Engineer: The target is the bacterial RNA-binding protein Hfq: MSKKINIQDVFLNHLRKKRIPMTVYLVNGVKIEGVIKGFDNFVIIMKDESQKMIYKHAISTIEPSEEILELEMN

The starting design is an antibody Fv: VH: QVQLQESGAEVMKPGASVKISCKATGYKRKFPQAEWVKQRPGHGLEWIGEILSFYGKSYYNEKFKGKATFTADTSSNTAYMQLSSLTSEDSAVYYCARSFFGFDYWGQGTTLTVSS VL: DIELTQSPATLSVTPGDSVSLSCRASQSIGNRLHWYQQKSHESPRLLIKYASSLQSGIPSRFSGSGSGTDFTLSINSVETEDFGMYFCQQSFTARSTFGGGTKLEIK

Which site are we looking at?

Analyst: A surface of strands carrying Tyr25, Gly29 through Gly34, and Glu63, bordered by loops with acidic residues such as Asp48, Glu66 and Glu67. Binder residues carry VH or VL, unprefixed residues are the target's, and numbering is sequential along each chain. Every structure and every change in binding here is a prediction rather than a measurement. The starting design, our first incumbent, has no reliable placement on Hfq.

Engineer: What does the first round, VL p.Arg32Ser in CDR-L1, do?

Analyst: It underperforms in silico and is dropped. Neither version docks convincingly, so contacts cannot say why.

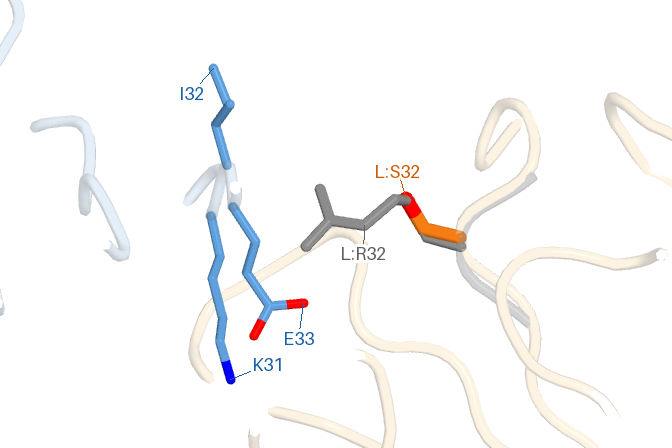
VL p.Arg32Ser, with the old side chain in gray, the new one in orange, and target Lys31, Ile32 and Glu33 in blue. The close-ups each come from a single predicted structure, whose polar contacts are dashed; only those that persist from model to model count as bonds in the text.

Engineer: And VH p.Arg29Gly in CDR-H1?

Analyst: It is predicted to be neutral, so the incumbent stays. With or without this long, positive side chain, the binding mode is uncertain.

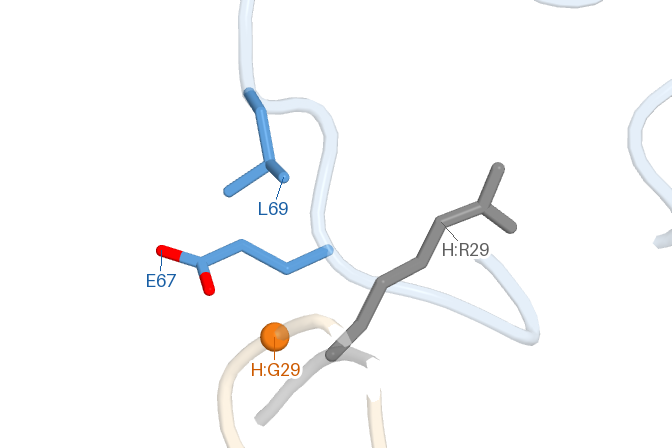
VH p.Arg29Gly with target Glu67 and Leu69, the old binder superimposed on the new pose.

Engineer: What about VH p.Gln33Tyr in CDR-H1 with VH p.Leu52Gln in CDR-H2?

Analyst: Predicted binding is weaker, and neither is kept. One loop gains an aromatic ring and the other loses a hydrophobic side chain, but there is no dependable interface to interpret.

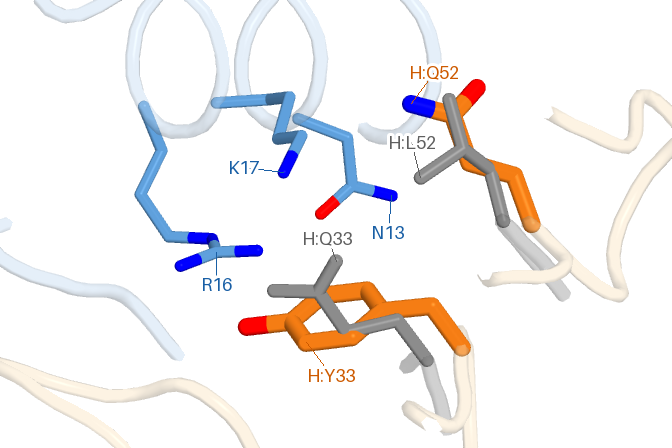
VH p.Leu52Gln and VH p.Gln33Tyr with target Asn13, Arg16 and Lys17, the old binder superimposed on the new pose.

Engineer: Suppose VH p.Gln33Tyr comes with VH p.Leu52Tyr and, in CDR-H3, VH p.Phe100Ser.

Analyst: That combination is predicted to be deleterious too. The placement is still unresolved and no single mutation can be blamed. The starting design remains the incumbent.

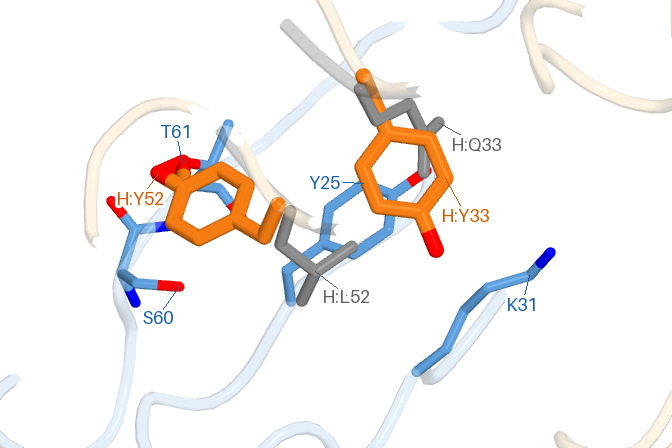
VH p.Leu52Tyr and VH p.Gln33Tyr with target Tyr25, Lys31, Ser60 and Thr61, the old binder superimposed on the new pose.

Engineer: How does VH p.Ser53Tyr in CDR-H2 fare with VL p.Ala94Val in CDR-L3?

Analyst: The pair outperforms the incumbent in silico, and both carry forward. A credible pose now appears. VL Val94 rests against Tyr25, Gly29 and Lys31, and its backbone hydrogen-bonds to the backbone of Gly29, while VH Tyr53 makes no consistent contact. Valine's extra nonpolar bulk plausibly seats the loop on these strands, though the round does not isolate it.

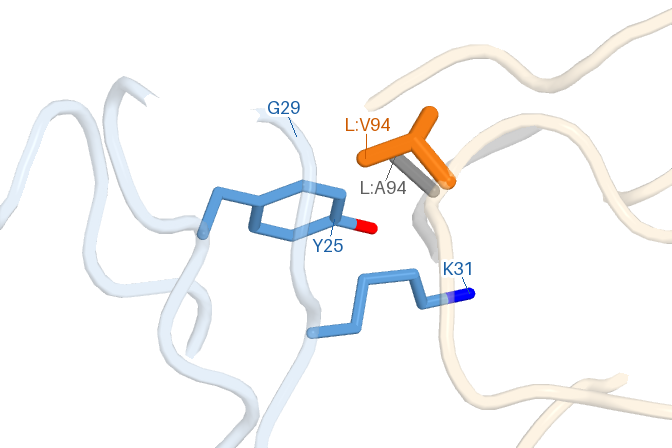
VL p.Ala94Val with target Tyr25, Gly29 and Lys31.

Engineer: What happens with VH p.Gln33Arg?

Analyst: Predicted binding is stronger, making this the incumbent. The glutamine only grazes Glu63. The arginine lies against it, forms salt bridges with both Glu33 and Glu63, and hydrogen-bonds to Tyr25. It also sits near the like-charged Lys31, and VH Glu35 loses its salt bridge to that lysine. Putting a long, positive side chain between two carboxylates apparently outweighs those costs.

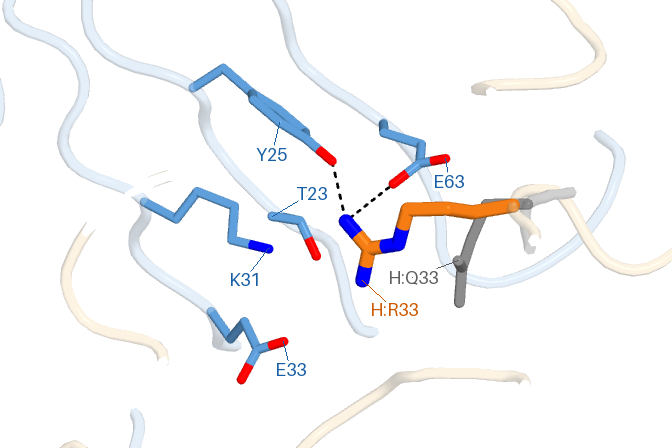
VH p.Gln33Arg with target Thr23, Tyr25, Lys31, Glu33 and Glu63.

Engineer: And VH p.Leu52Arg together with VL p.Phe92His and VL p.Val94Gln in CDR-L3?

Analyst: That design is expected to be a weaker binder and is set aside. VH Leu52 touches Tyr25 and Glu63, whereas arginine there keeps only Tyr25. VL Gln94 merely brushes Gly29, giving up valine's packing and backbone hydrogen bond. VL His92 preserves phenylalanine's contact with Val30 and backbone bond to Lys31. Elsewhere, VH Glu50 loses its hold on Tyr25, and VH Arg33 its packing against Glu63. Polar replacements around Tyr25 are the likely problem, although their effects cannot be separated.

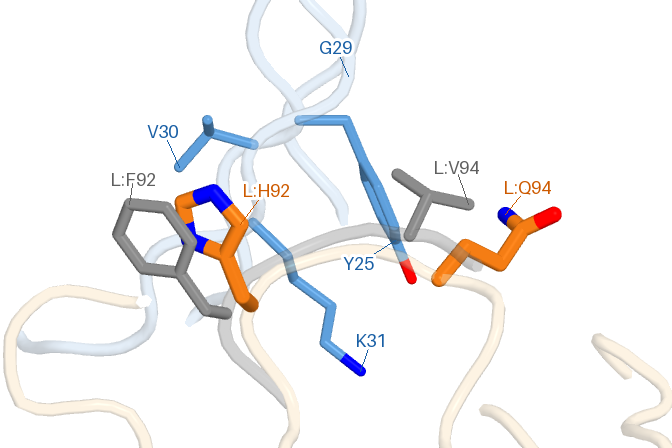
VL p.Phe92His and VL p.Val94Gln with target Tyr25, Gly29, Val30 and Lys31.

Engineer: What of VH p.Arg29Ile with VL p.Ser91Trp?

Analyst: They underperform in silico, so the incumbent holds. In CDR-L3, the serine hardly reaches Lys31, while tryptophan covers Thr23, Lys31 and Glu33. VH Phe31 also gains contacts from Pro64 through Glu66. However, VH Ile29 loses arginine's packing and salt bridge with Glu66, and VH Phe54 leaves Glu67. The lost charge pair may matter now that there is a pose, or the tryptophan may fit poorly despite its added contacts.

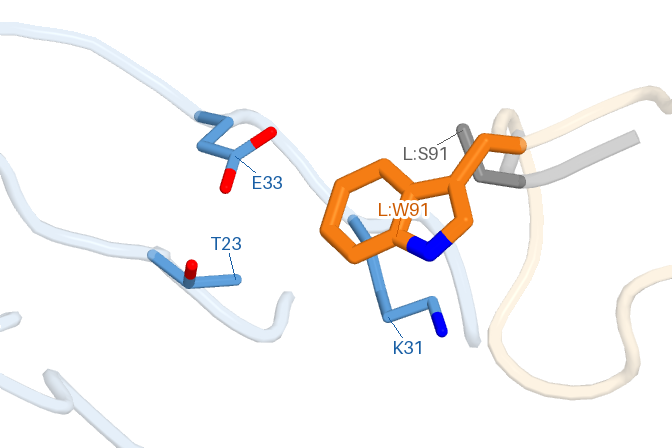
VL p.Ser91Trp with target Thr23, Lys31 and Glu33.

Engineer: How about VH p.Phe101Arg in CDR-H3 with VL p.Val94Met?

Analyst: Predicted binding is about the same, and neither is adopted. VH Phe101 lies against Pro21 and Glu33; arginine gives up Pro21 but stays on Glu33, with a backbone hydrogen bond to it. Methionine reproduces valine's contacts, suggesting room for a longer nonpolar side chain.

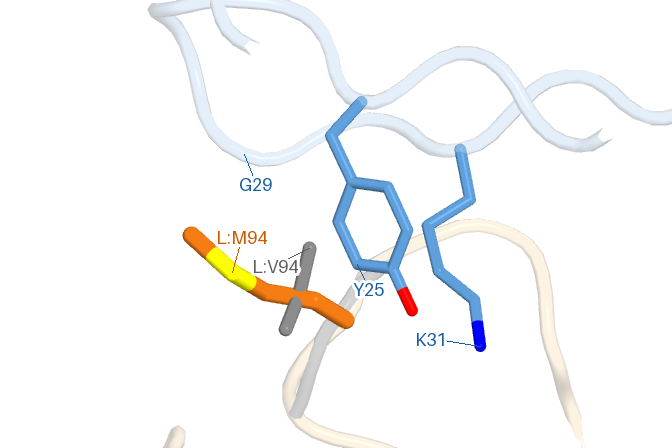
VL p.Val94Met with target Tyr25, Gly29 and Lys31.

Engineer: What does VH p.Arg33Gly do?

Analyst: It is predicted to be strongly deleterious, and the arginine stays. Glycine has no side chain to reach Tyr25, Glu33 or Glu63, and the whole Fv loses its reliable placement. That suggests this arginine anchors the interface.

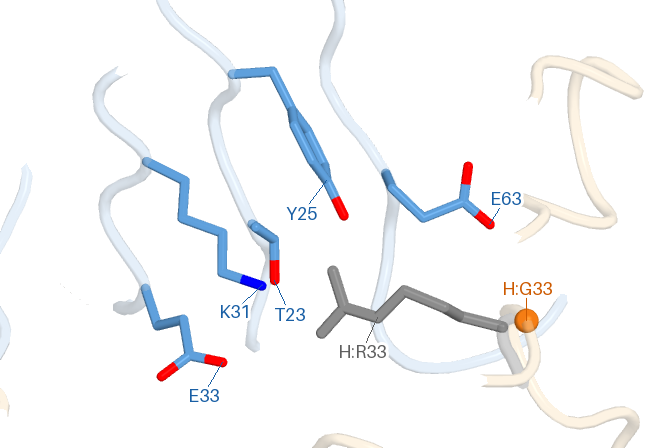
VH p.Arg33Gly with target Thr23, Tyr25, Lys31, Glu33 and Glu63.

Engineer: And VH p.Phe54Met in CDR-H2?

Analyst: It is neutral in silico, leaving the incumbent unchanged. The ring leans on Glu67 and methionine only skims it, so that contact probably contributes little.

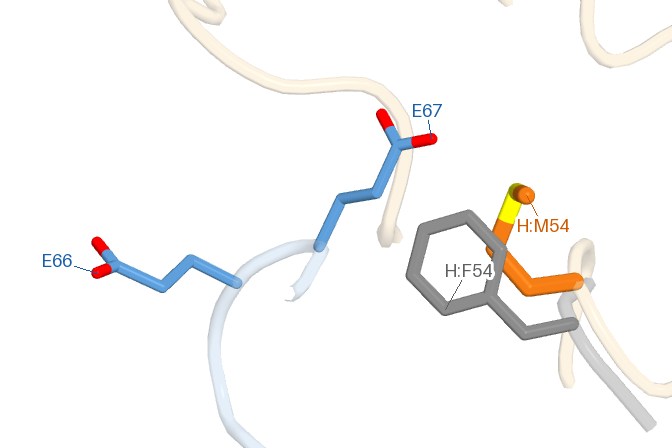
VH p.Phe54Met with target Glu66 and Glu67.

Engineer: What comes of VL p.Arg32Asn, VL p.Tyr50Arg and VL p.Val94Phe together?

Analyst: The set is predicted to be neutral and is not kept. VL Asn32 loses arginine's salt bridge to Asp48, but also removes a positive charge near Lys52. In CDR-L2, VL Arg50 trades tyrosine's hydrogen bond to Glu33 for glancing contact with Asp48 and Glu49. VL Phe94 keeps valine's contacts and adds Val30, while VH Phe101 leaves Pro21. Gains and losses may cancel, or each may be small.

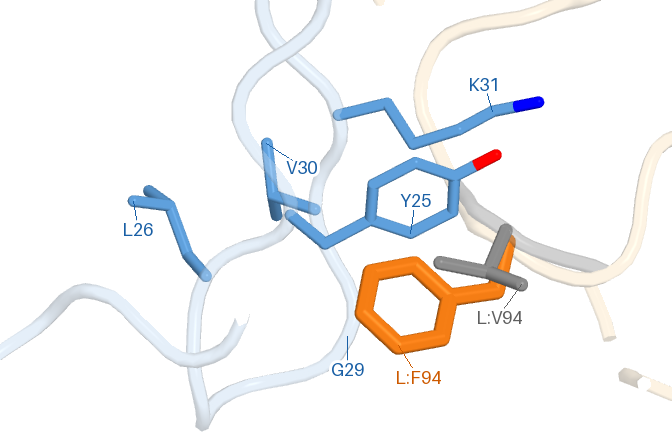
VL p.Val94Phe with target Tyr25, Leu26, Gly29, Val30 and Lys31.

Engineer: How does the round with VH p.Tyr53Thr and VL p.Phe92Tyr go?

Analyst: It yields what is expected to be a stronger binder, which becomes the incumbent. The direct contacts do not explain why. Neither residue at VH 53 engages the target consistently, and VL Tyr92 meets Val30 and Lys31 just as phenylalanine does. VH Phe54 gains contact with Glu66 and VH Tyr55 with Ile62, but both gains also appear in the neutral round containing VH p.Phe101Arg.

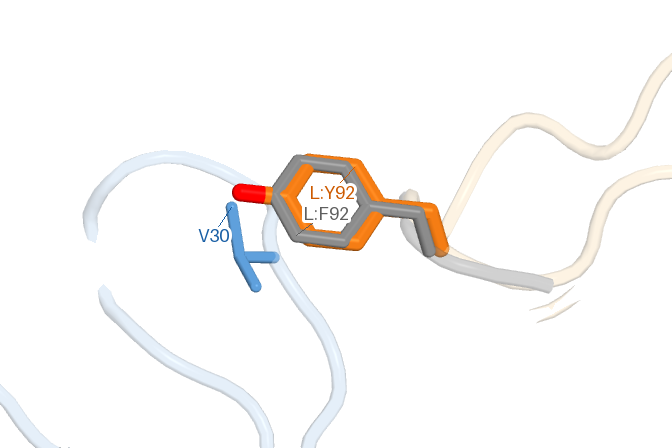
VL p.Phe92Tyr with target Val30.

Engineer: What about VH p.Pro32Ser, VH p.Tyr55Ala and VH p.Phe100Leu, one in each VH CDR?

Analyst: Together they are predicted to be beneficial, and all carry forward. The proline simply rests on Glu63 and Ser65; serine keeps Ser65 and hydrogen-bonds to Glu63 and the backbone of Pro64. VH Ala55 gives up tyrosine's packing from Thr61 through Pro64 and its bond to the Ile62 backbone, but its own backbone now bonds to Glu63, as does that of VH Thr53. VH Leu100 makes only faint contacts, where phenylalanine sits against Pro21, Met22 and Ser65.

Elsewhere, VH Arg33 now pairs with Glu33 in place of Glu63, VH Lys30 reaches Glu67, VL Arg32 loses its bridge to Asp48, and VL Val94 leaves Lys31. My inference is that surrounding Glu63 with hydrogen bonds repays the lost aromatic packing, though no one mutation can take the credit.

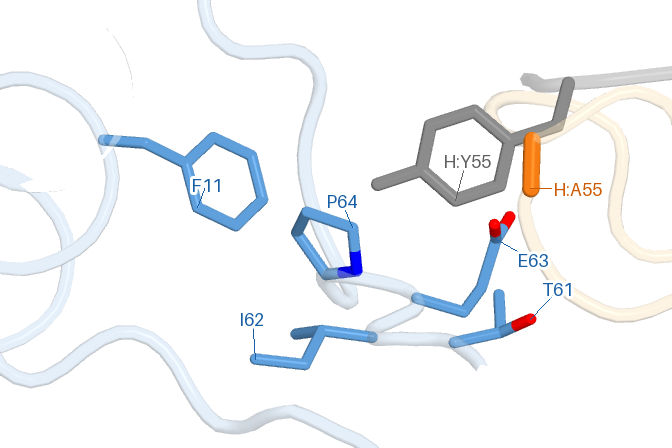
VH p.Tyr55Ala with target Phe11, Thr61, Ile62, Glu63 and Pro64.

Engineer: And VH p.Leu52Gly?

Analyst: Predicted binding is far weaker, so leucine stays. It spans Tyr25 and Glu63, whereas glycine scarcely meets Glu63. VH Ser32 also loses both hydrogen bonds, and VH Arg33 its packing against Glu63. A new salt bridge from VH Lys30 to Glu67 and contact between VL Tyr50 and Glu49 do not compensate. The leucine probably braces its polar neighbours as well as filling space.

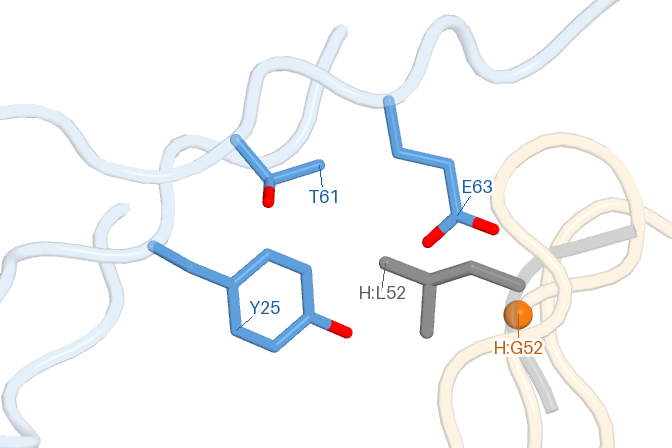
VH p.Leu52Gly with target Tyr25, Thr61 and Glu63.

Engineer: Which design is best overall?

Analyst: The incumbent, carrying VH p.Pro32Ser, p.Gln33Arg, p.Ser53Thr, p.Tyr55Ala and p.Phe100Leu, plus VL p.Phe92Tyr and p.Ala94Val. It far outperforms the starting design in silico, although its predicted interface is only moderately confident.

Its sequence is: VH: QVQLQESGAEVMKPGASVKISCKATGYKRKFSRAEWVKQRPGHGLEWIGEILTFAGKSYYNEKFKGKATFTADTSSNTAYMQLSSLTSEDSAVYYCARSLFGFDYWGQGTTLTVSS VL: DIELTQSPATLSVTPGDSVSLSCRASQSIGNRLHWYQQKSHESPRLLIKYASSLQSGIPSRFSGSGSGTDFTLSINSVETEDFGMYFCQQSYTVRSTFGGGTKLEIK

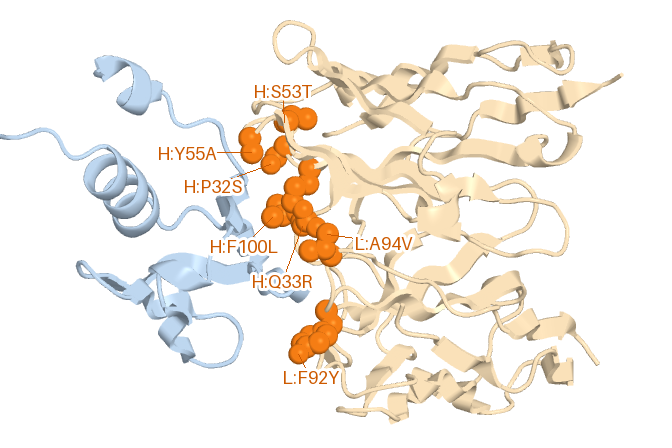
The whole final complex, with Hfq in pale blue, the binder in pale orange, and side chains that differ from the start as orange spheres.

Engineer: So what does this target want from a binder?

Analyst: The predictions most clearly favor arginine at VH 33, bonding to Thr23, Tyr25 and Glu33, and hydrophobic leucine at VH 52, against Tyr25 and Glu63. Evidence from combined mutations also favors hydrogen-bond donors around Glu63, supplied by serine at VH 32 and the backbone of VH 53 through 55, with small side chains at VH 53 and 55.

Along Gly29 to Lys31, they favor backbone pairing from CDR-L3, with an aromatic residue at VL 92 and a nonpolar one at VL 94, where valine, methionine and phenylalanine all appear to fit. The final model also pairs VH Arg29 with Glu66 and VH Glu50 with Lys31.

They argue strongly against glycine at VH 33 or VH 52, and more tentatively against tyrosine at VH 33 or polar replacements at VH 52 and VL 94. Nor do they reward bulk for its own sake: a design that adds tryptophan contacts underperforms in silico, while one that trades aromatic packing for hydrogen bonds comes out ahead.